Q: The target is UPF0235 protein DRN74_01475 from a Micrarchaeota archaeon.

Target sequence: MIKEIREGCLLDVEIKPHSEAFSIEGLDPWQNRVKIRVKASPLKGKANRELLSNLKQIIGADVEIVKGEHSTKKTLLIRAKKGEIKKRLNL

Starting antibody, with heavy (HC) and light (LC) chains each numbered sequentially: VH: EVQLVESGGGLVQPGGSLRLSCAASGFTLSDYAMHWVRQAPGKGLEWVAYIDPEDGSTSYADSVKGRFTISADTSKNTAYLQMNSLRAEDTAVYYCARSPPDPVNDGVFAYWGQGTLVTVSS VL: DIQMTQSPSSLSASVGDRVTITCRASQSINKFLAWYQQKPGKAPKLLIYSASTLQSGVPSRFSGSRSGTDFTLTISSLQPEDFATYYCQQYGKPPATFGQGTKVEIK

Predicted structure:
Amino acid sequence: MIKEIREGCLLDVEIKPHSEAFSIEGLDPWQNRVKIRVKASPLKGKANRELLSNLKQIIGADVEIVKGEHSTKKTLLIRAKKGEIKKRLNL
Amino acid sequence: EVQLVESGGGLVQPGGSLRLSCAASGFTLSDYAMHWVRQAPGKGLEWVAYIDPEDGSTSYADSVKGRFTISADTSKNTAYLQMNSLRAEDTAVYYCARSPPDPVNDGVFAYWGQGTLVTVSS
Amino acid sequence: DIQMTQSPSSLSASVGDRVTITCRASQSINKFLAWYQQKPGKAPKLLIYSASTLQSGVPSRFSGSRSGTDFTLTISSLQPEDFATYYCQQYGKPPATFGQGTKVEIK
């Protein structure tokens, strides 16, 4: 789920688009992914921009997609310590 | 109303094949994790297989790996279990099950069909 | 795989009794445990998930608790419709695994 690397942490997520609100739903242990609802459609770039913008605001650090740019299942690079990510996302 | 209806069970000889169907109504199949769970007569429950119908990802119990295939046809709102190389120990009632509406409980079986009996016997 | 050890295998009780059923996981599953009720000839019915969260439509006399790897289902005042077999199921680590079941019978 969260893997520490030199540049920060890798976080595995799954996006649920077309939701009523942006919401970090938590860890799904079956998939070992953090489930995140986004309001935007999955149309090119919209859901991704909402995801990255909200996570940057919540965590206070840069976030980028390193795997799964065109998939609901993504890996994110977050330029923060594991403990801060867990605290800020209430994981 | 969420409903799941299994079909395709029956009597089959060892080494034979069957395909089970799970017809879903009251929800869109691709929105939820789907599972097969089986129960041998007079015995407990055993998870068999999982599919995420949105992207087709799957997983299987070790007891059925390589013999059973779970699939989904979202245009028919139906999940399937193809069972090959059947053995006597596969004799069970087979249930399909759906996860709850919240996205973090894909491993929970919130809705169940009424099951279909598969009997593997000479 | 994570083994779920459920006890007792059966019990006899009267209407109005407090009934307690336990499950122990062979390793940590955090809170990721569900409880099911099954009546003869019927599919299981979800009662509780996440150790203690009551499924919609399930009576409040059912409750669940966790202490480490030990999980408990409690029926505070047994009703006639509660005579059934109960199963725990972990979903903290695939594959999902179930306890052996507890049959609750009328005394």

A: Every structure and binding effect here is a computed estimate, not a measurement.

Q: What does HC p.Asp106Ser do? This CDR-H3 aspartate forms a salt bridge with target Lys35, hydrogen-bonds to Gln31, and lies against Trp30 and the like-charged Asp28.

A: Computed binding goes up, and the variant becomes the parent sequence. Serine gives up the salt bridge but hydrogen-bonds to target Asp28. Replacing repulsion between neighbouring acids with a hydrogen bond probably outweighs the loss.

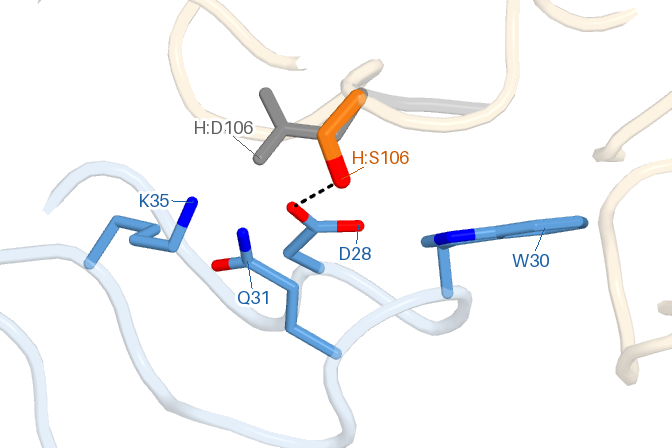
HC p.Asp106Ser near target Asp28, Trp30, Gln31 and Lys35, with the old side chain gray, the new one orange and target residues blue. The close-ups each come from a single predicted structure, whose polar contacts are dashed; the text follows the consensus of the predictions, so the two can differ.

Q: In CDR-H2, HC Asp52 also sits near an acid, target Glu14, while pairing with Lys73. What about HC p.Asp52Asn?

A: It ranks worse. Asparagine hydrogen-bonds to target Glu14 but cannot form the salt bridge, and HC Asp55 now lies close to Glu14. Here the attraction to Lys73 seems worth more than relief from repulsion.

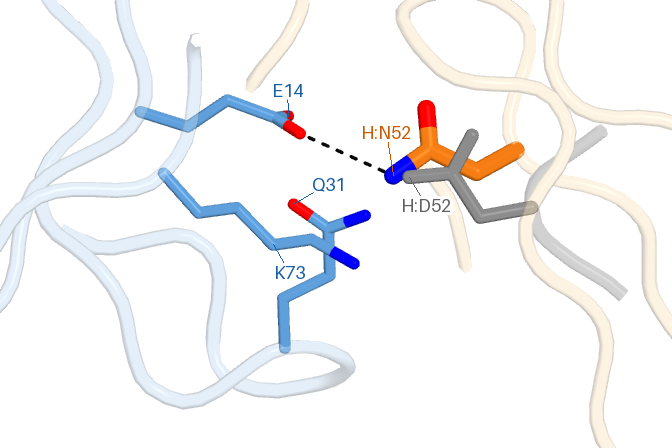
HC p.Asp52Asn with target Glu14, Gln31 and Lys73.

Q: HC Tyr50, in the same loop, rests against target Trp30 and hydrogen-bonds to Gln31. How does HC p.Tyr50Asp fare?

A: Computed binding drops sharply. Aspartate still touches target Trp30 and hydrogen-bonds to it, but the bond to Gln31 is gone. A small charged group is probably a poor substitute for a broad aromatic ring beside tryptophan.

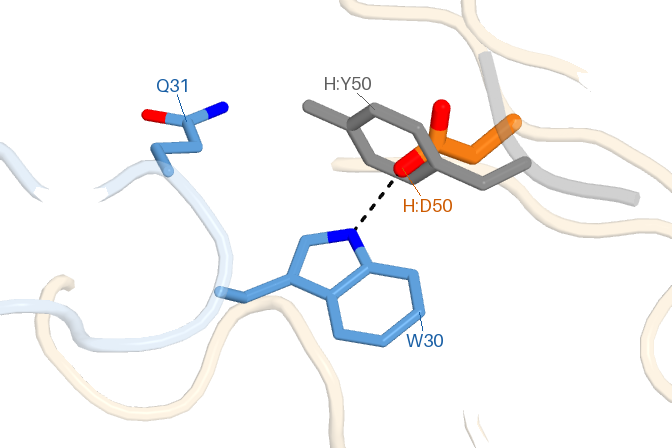
HC p.Tyr50Asp with target Trp30 and Gln31.

Q: HC p.Ser106Leu replaces the serine that hydrogen-bonds to target Asp28. What happens?

A: The variant ranks far below the parent sequence. Leucine touches target Asp28, Trp30 and Gln31, but cannot supply the hydrogen bond. Pressing a bulky hydrocarbon against a carboxylate is likely costly, whatever surface it adds.

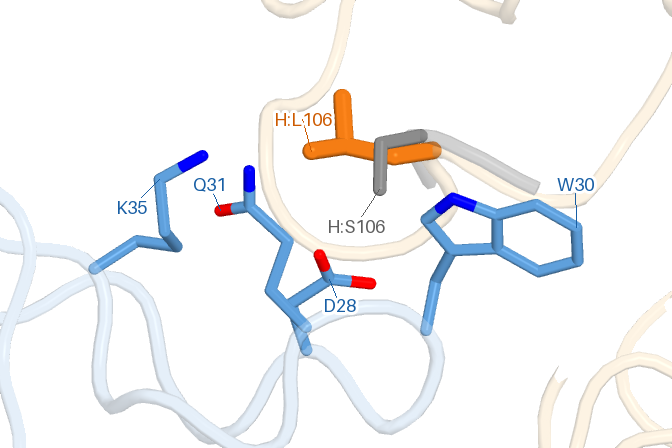
HC p.Ser106Leu among target Asp28, Trp30, Gln31 and Lys35.

Q: And HC p.His35Asn/p.Ser106Arg? The CDR-H1 histidine contacts target Trp30, and the serine bonds to Asp28.

A: This pair underperforms badly in silico. The complex has no reliable predicted arrangement, so new contacts cannot be read. Arginine might crowd the site or repel target Lys35, and asparagine might cover Trp30 less well, but their effects cannot be separated.

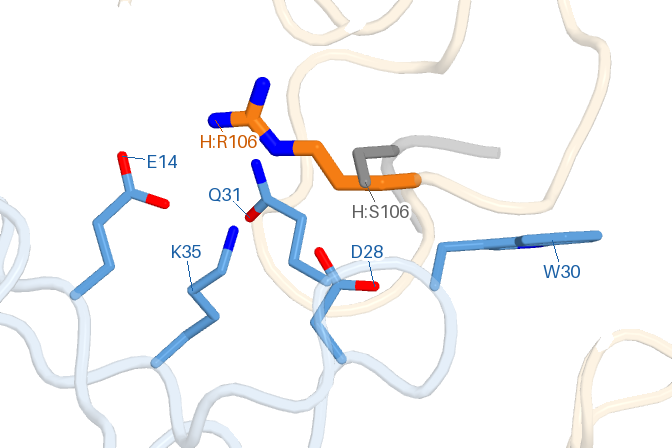
HC p.Ser106Arg with target Glu14, Asp28, Trp30, Gln31 and Lys35.

Q: HC Pro103 in CDR-H3 lies against target Lys16, Glu25, Lys35 and Arg37, with a backbone hydrogen bond to Lys35. What comes of HC p.Pro103Ile?

A: It outperforms the parent sequence in silico and takes its place. Isoleucine keeps those contacts, while HC Asp31 and Glu54 gain salt bridges to target Lys16. It may fit better along the hydrocarbon stems of these charged side chains, and the shifted contacts nearby may also help.

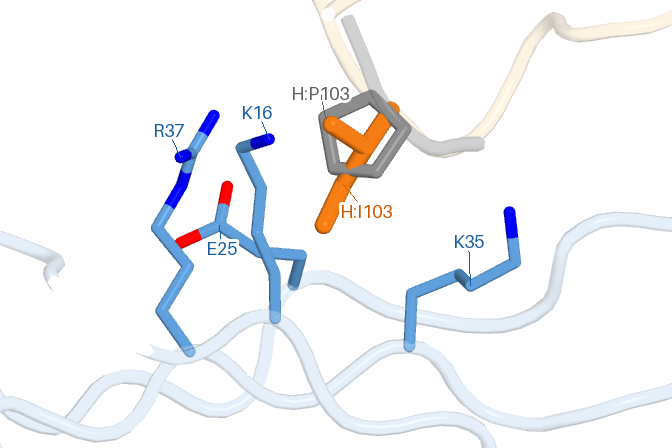
HC p.Pro103Ile with target Lys16, Glu25, Lys35 and Arg37.

Q: What about HC p.Asp52Tyr/p.Glu54Lys? HC Asp52, still near target Glu14, now bonds to Gln31 as well as Lys73. HC Glu54 touches target Glu14 and Thr72 and pairs with Lys16.

A: Computed binding goes down. Tyrosine rests on target Gln31, and the new lysine only grazes Glu14. Both positions lose their salt bridges, and HC Asp31 and Ser57 lose their bonds too. The target lysines appear to prefer acidic partners, though neither change is isolated.

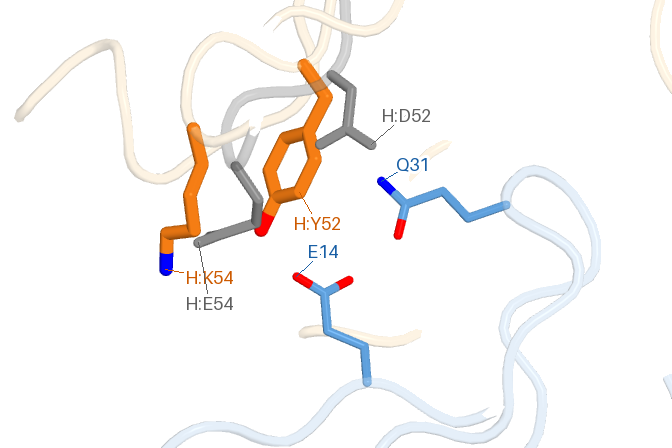
HC p.Asp52Tyr/p.Glu54Lys with target Glu14 and Gln31, the parent laid onto the variant's pose.

Q: HC Val104 in CDR-H3 lies along a target strand at Glu25, Gly26 and Leu27, and touches Lys35. How does HC p.Val104Thr compare?

A: It ranks worse. Threonine has nearly the same shape and the same neighbours, although HC Glu54 loses its salt bridge to target Lys16. A plausible cost is burying a hydroxyl where a methyl group sat.

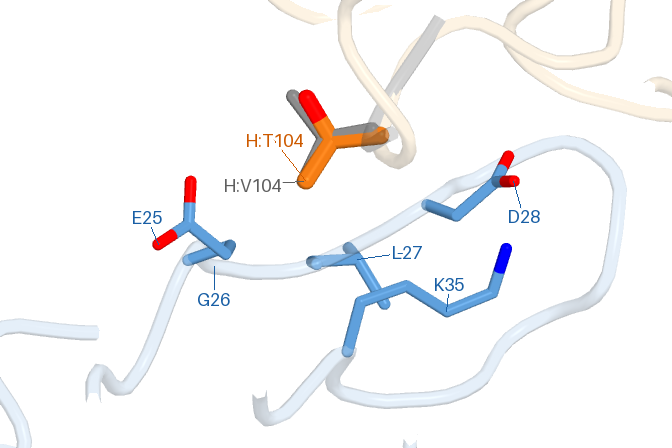
HC p.Val104Thr with target Glu25, Gly26, Leu27, Asp28 and Lys35.

Q: HC p.Ile103Val shortens the side chain touching target Lys16, Glu25, Lys35 and Arg37. What is the result?

A: The variant underperforms in silico. Valine preserves the backbone hydrogen bond to target Lys35 but loses the side-chain packing. Hydrophobicity alone seems insufficient, as the residue also needs a shape that reaches this surface.

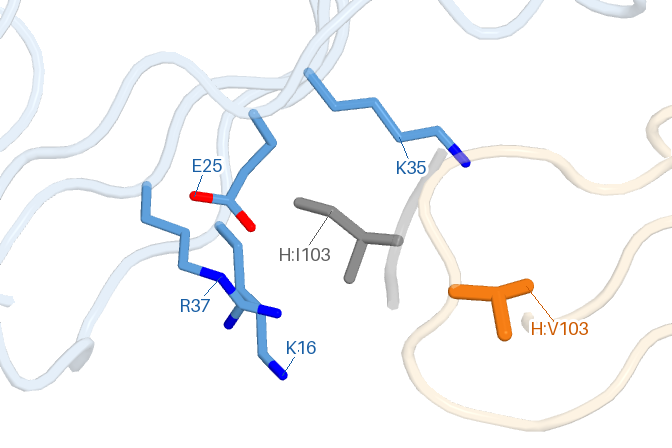
HC p.Ile103Val with target Lys16, Glu25, Lys35 and Arg37.

Q: And HC p.Val104His, at the valine covering target Glu25 through Leu27 and Lys35?

A: Computed binding falls. Histidine touches target Glu25, Asp28 and Lys35, but leaves Gly26 and Leu27. Together with the threonine result, this suggests that a compact nonpolar group sits best against the strand.

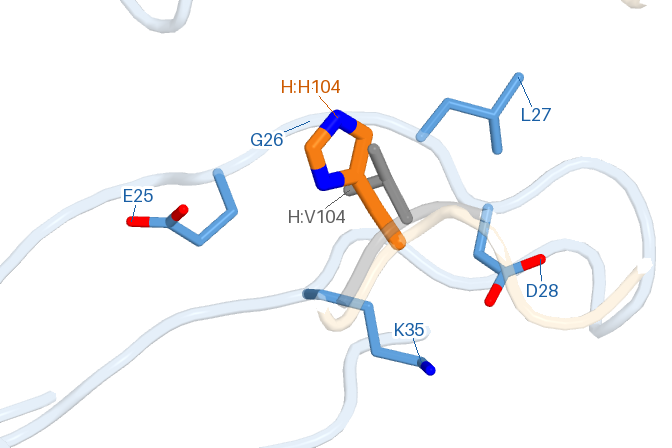
HC p.Val104His with target Glu25, Gly26, Leu27, Asp28 and Lys35.

Q: What does HC p.Asp31His/p.Tyr50Glu do? The CDR-H1 aspartate pairs with target Lys16, and the tyrosine contacts Trp30 and Gln31.

A: It ranks much worse. Histidine hardly reaches target Lys16, while glutamate touches Trp30 and hydrogen-bonds to both Trp30 and Gln31. Either change could contribute, but the earlier aspartate at HC position 50 suggests that hydrogen bonds cannot make up for the ring.

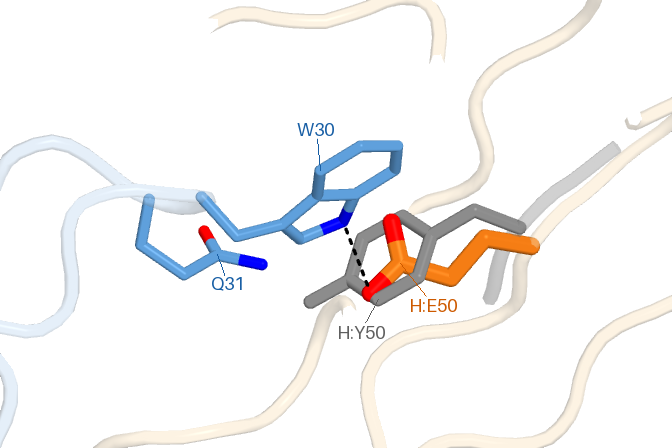
HC p.Tyr50Glu with target Trp30 and Gln31.

Q: LC Phe32 in CDR-L1 rests on target Pro29, which LC Gly92 in CDR-L3 only brushes. How does LC p.Phe32Tyr/p.Gly92Ser fare?

A: Computed binding rises, and both changes enter the parent sequence. Tyrosine keeps a ring against target Pro29, a commonly favorable pairing, and serine lightly touches Pro29 and Trp30. These similar contacts do not explain the gain, and neither change can claim it alone.

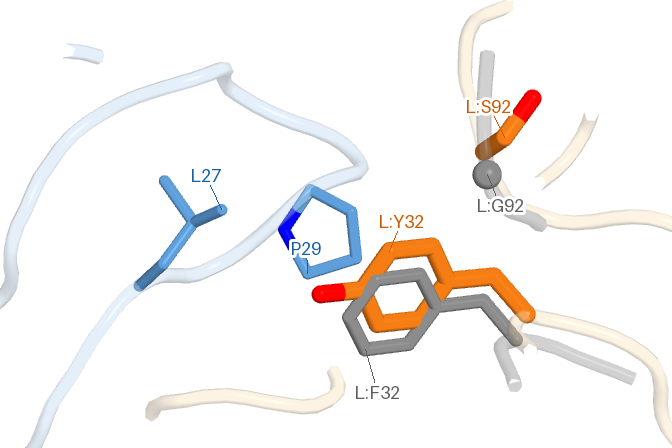
LC p.Phe32Tyr/p.Gly92Ser with target Leu27 and Pro29.

Q: LC Ala96 in CDR-L3 contacts target Trp30. What follows from LC p.Ala96Tyr?

A: The variant ranks far worse, and the prediction finds no convincing binding position. Target Trp30 is already surrounded by HC His35, Trp47 and Tyr50 and by LC Pro94, so there is probably no room for another ring.

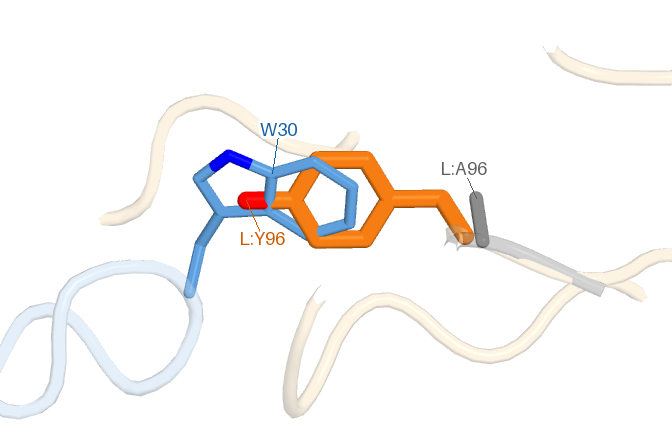
LC p.Ala96Tyr with target Trp30, the variant laid onto the parent's pose.

Q: What about HC p.Asp31Ser, at the aspartate that forms a salt bridge with target Lys16?

A: Computed binding is about level, and the parent sequence stays. Serine makes only glancing contact with target Lys16. The salt bridge appears dispensable, perhaps because HC Glu54 also pairs with that lysine.

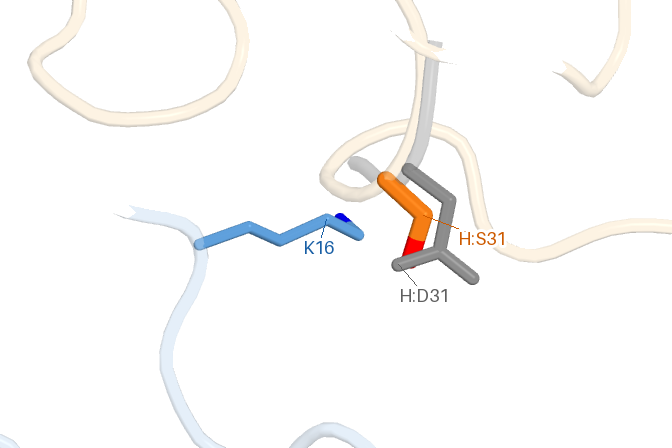
HC p.Asp31Ser with target Lys16.

Q: HC p.Ile103Asn/p.Gly107Thr alters CDR-H3. The isoleucine now contacts target Glu25, Lys35 and Arg37, and the glycine skims Trp30. How does it rank?

A: It falls far behind, with the antibody's placement too uncertain to assign contacts. Asparagine may forfeit the nonpolar packing, while threonine may crowd target Trp30 or restrict a backbone that needs glycine. Either could be responsible.

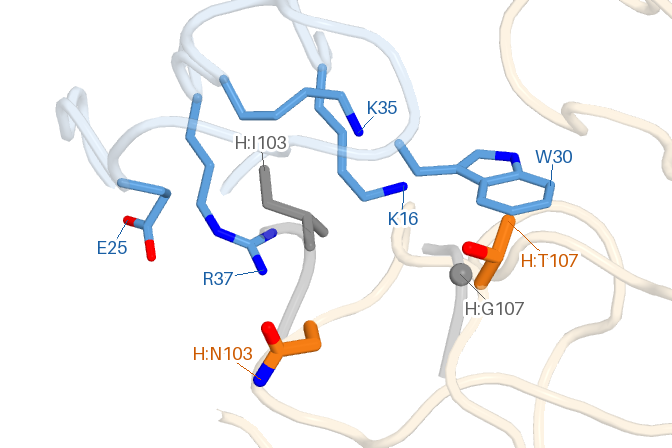
HC p.Ile103Asn/p.Gly107Thr with target Lys16, Glu25, Trp30, Lys35 and Arg37, the variant laid onto the parent's pose.

Q: And HC p.Ser57Asp/p.Gly107Ser? The CDR-H2 serine hydrogen-bonds to target Lys73, and the glycine is the one beside Trp30.

A: Computed binding goes down steeply, again without a dependable model of the complex. Both variants that replace HC Gly107 behave this way, which hints that it matters, but each carries another change. Here an extra acid near HC Asp52 and Asp55 could also be unfavorable.

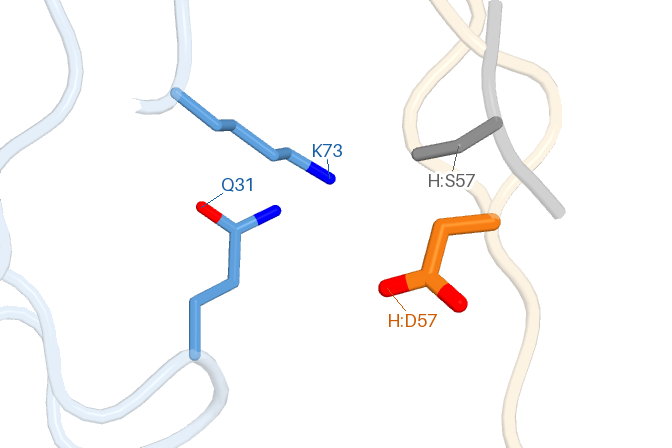
HC p.Ser57Asp with target Gln31 and Lys73.

Q: What happens with HC p.Asp52Glu/LC p.Tyr91Trp? The aspartate bonds to target Gln31 and Lys73 near Glu14, and the CDR-L3 tyrosine lies on Pro29.

A: The pair underperforms by a wide margin in silico. Glutamate stays paired with target Lys73 and close to Glu14, but loses the Gln31 bond. Tryptophan touches target Pro29 and Trp30, and HC Asp31 loses its salt bridge. Added bulk at either position may disturb the fit, though the contacts hardly explain so large a drop.

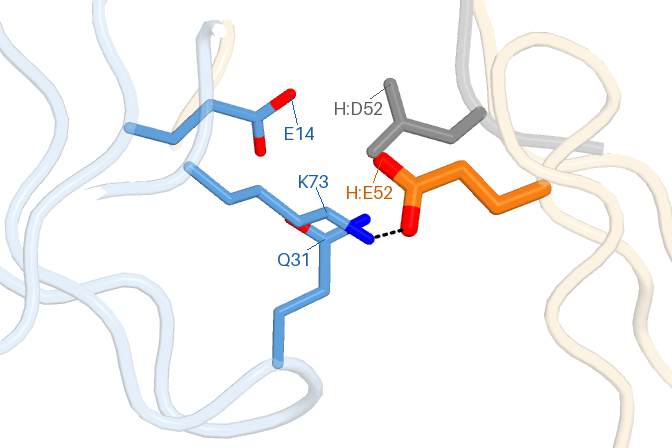
HC p.Asp52Glu with target Glu14, Gln31 and Lys73.

Q: LC p.Tyr32Trp enlarges the ring resting on target Pro29. What does that do?

A: It ranks much worse. Tryptophan makes no consistent contact with the target. Phenylalanine and tyrosine both reach Pro29, so the larger ring system probably cannot settle in the same place.

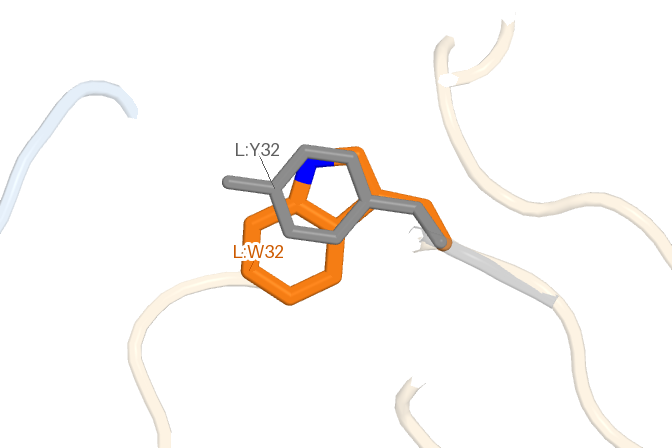
LC p.Tyr32Trp, with the parent laid onto the variant's pose and no target residue drawn.

Q: Which design is best overall?

A: The one carrying HC p.Pro103Ile/p.Asp106Ser and LC p.Phe32Tyr/p.Gly92Ser. It ranks far above the starting antibody, and its interface is predicted with confidence.

Final sequence: VH: EVQLVESGGGLVQPGGSLRLSCAASGFTLSDYAMHWVRQAPGKGLEWVAYIDPEDGSTSYADSVKGRFTISADTSKNTAYLQMNSLRAEDTAVYYCARSPPDIVNSGVFAYWGQGTLVTVSS VL: DIQMTQSPSSLSASVGDRVTITCRASQSINKYLAWYQQKPGKAPKLLIYSASTLQSGVPSRFSGSRSGTDFTLTISSLQPEDFATYYCQQYSKPPATFGQGTKVEIK

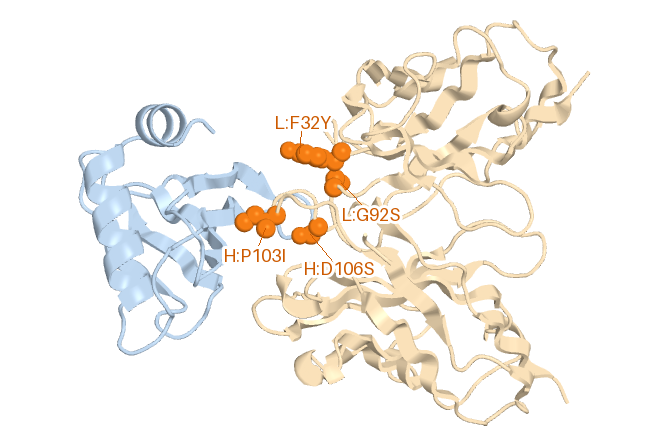
The final complex, with the target pale blue, the antibody pale orange and side chains differing from the start as orange spheres.

Q: What does this target want from a binder?

A: The predictions favor a close fit around the target loop bearing Pro29 and Trp30. HC His35, Trp47 and Tyr50 and LC Pro94 and Ala96 surround Trp30, with a ring preferred at HC position 50 and a small residue at LC position 96. LC Tyr32 and Tyr91 cover Pro29.

Against the target strands, they favor nonpolar side chains of the appropriate size: isoleucine at HC position 103 and valine at 104. Beside target Asp28, HC position 106 does best with a small, neutral hydrogen-bond donor. In CDR-H2, HC Asp52, Asp55 and Ser57 engage target Lys73 and HC Glu54 pairs with Lys16, while the charge at HC position 31 appears optional.

They disfavor acids at HC positions 50 and 106, neutralizing HC Asp52, shortening HC Ile103, polar replacements for HC Val104, and added bulk at HC position 106 or LC positions 32 and 96. HC Gly107 and LC Tyr91 are safest kept, although the evidence for both comes only from paired changes.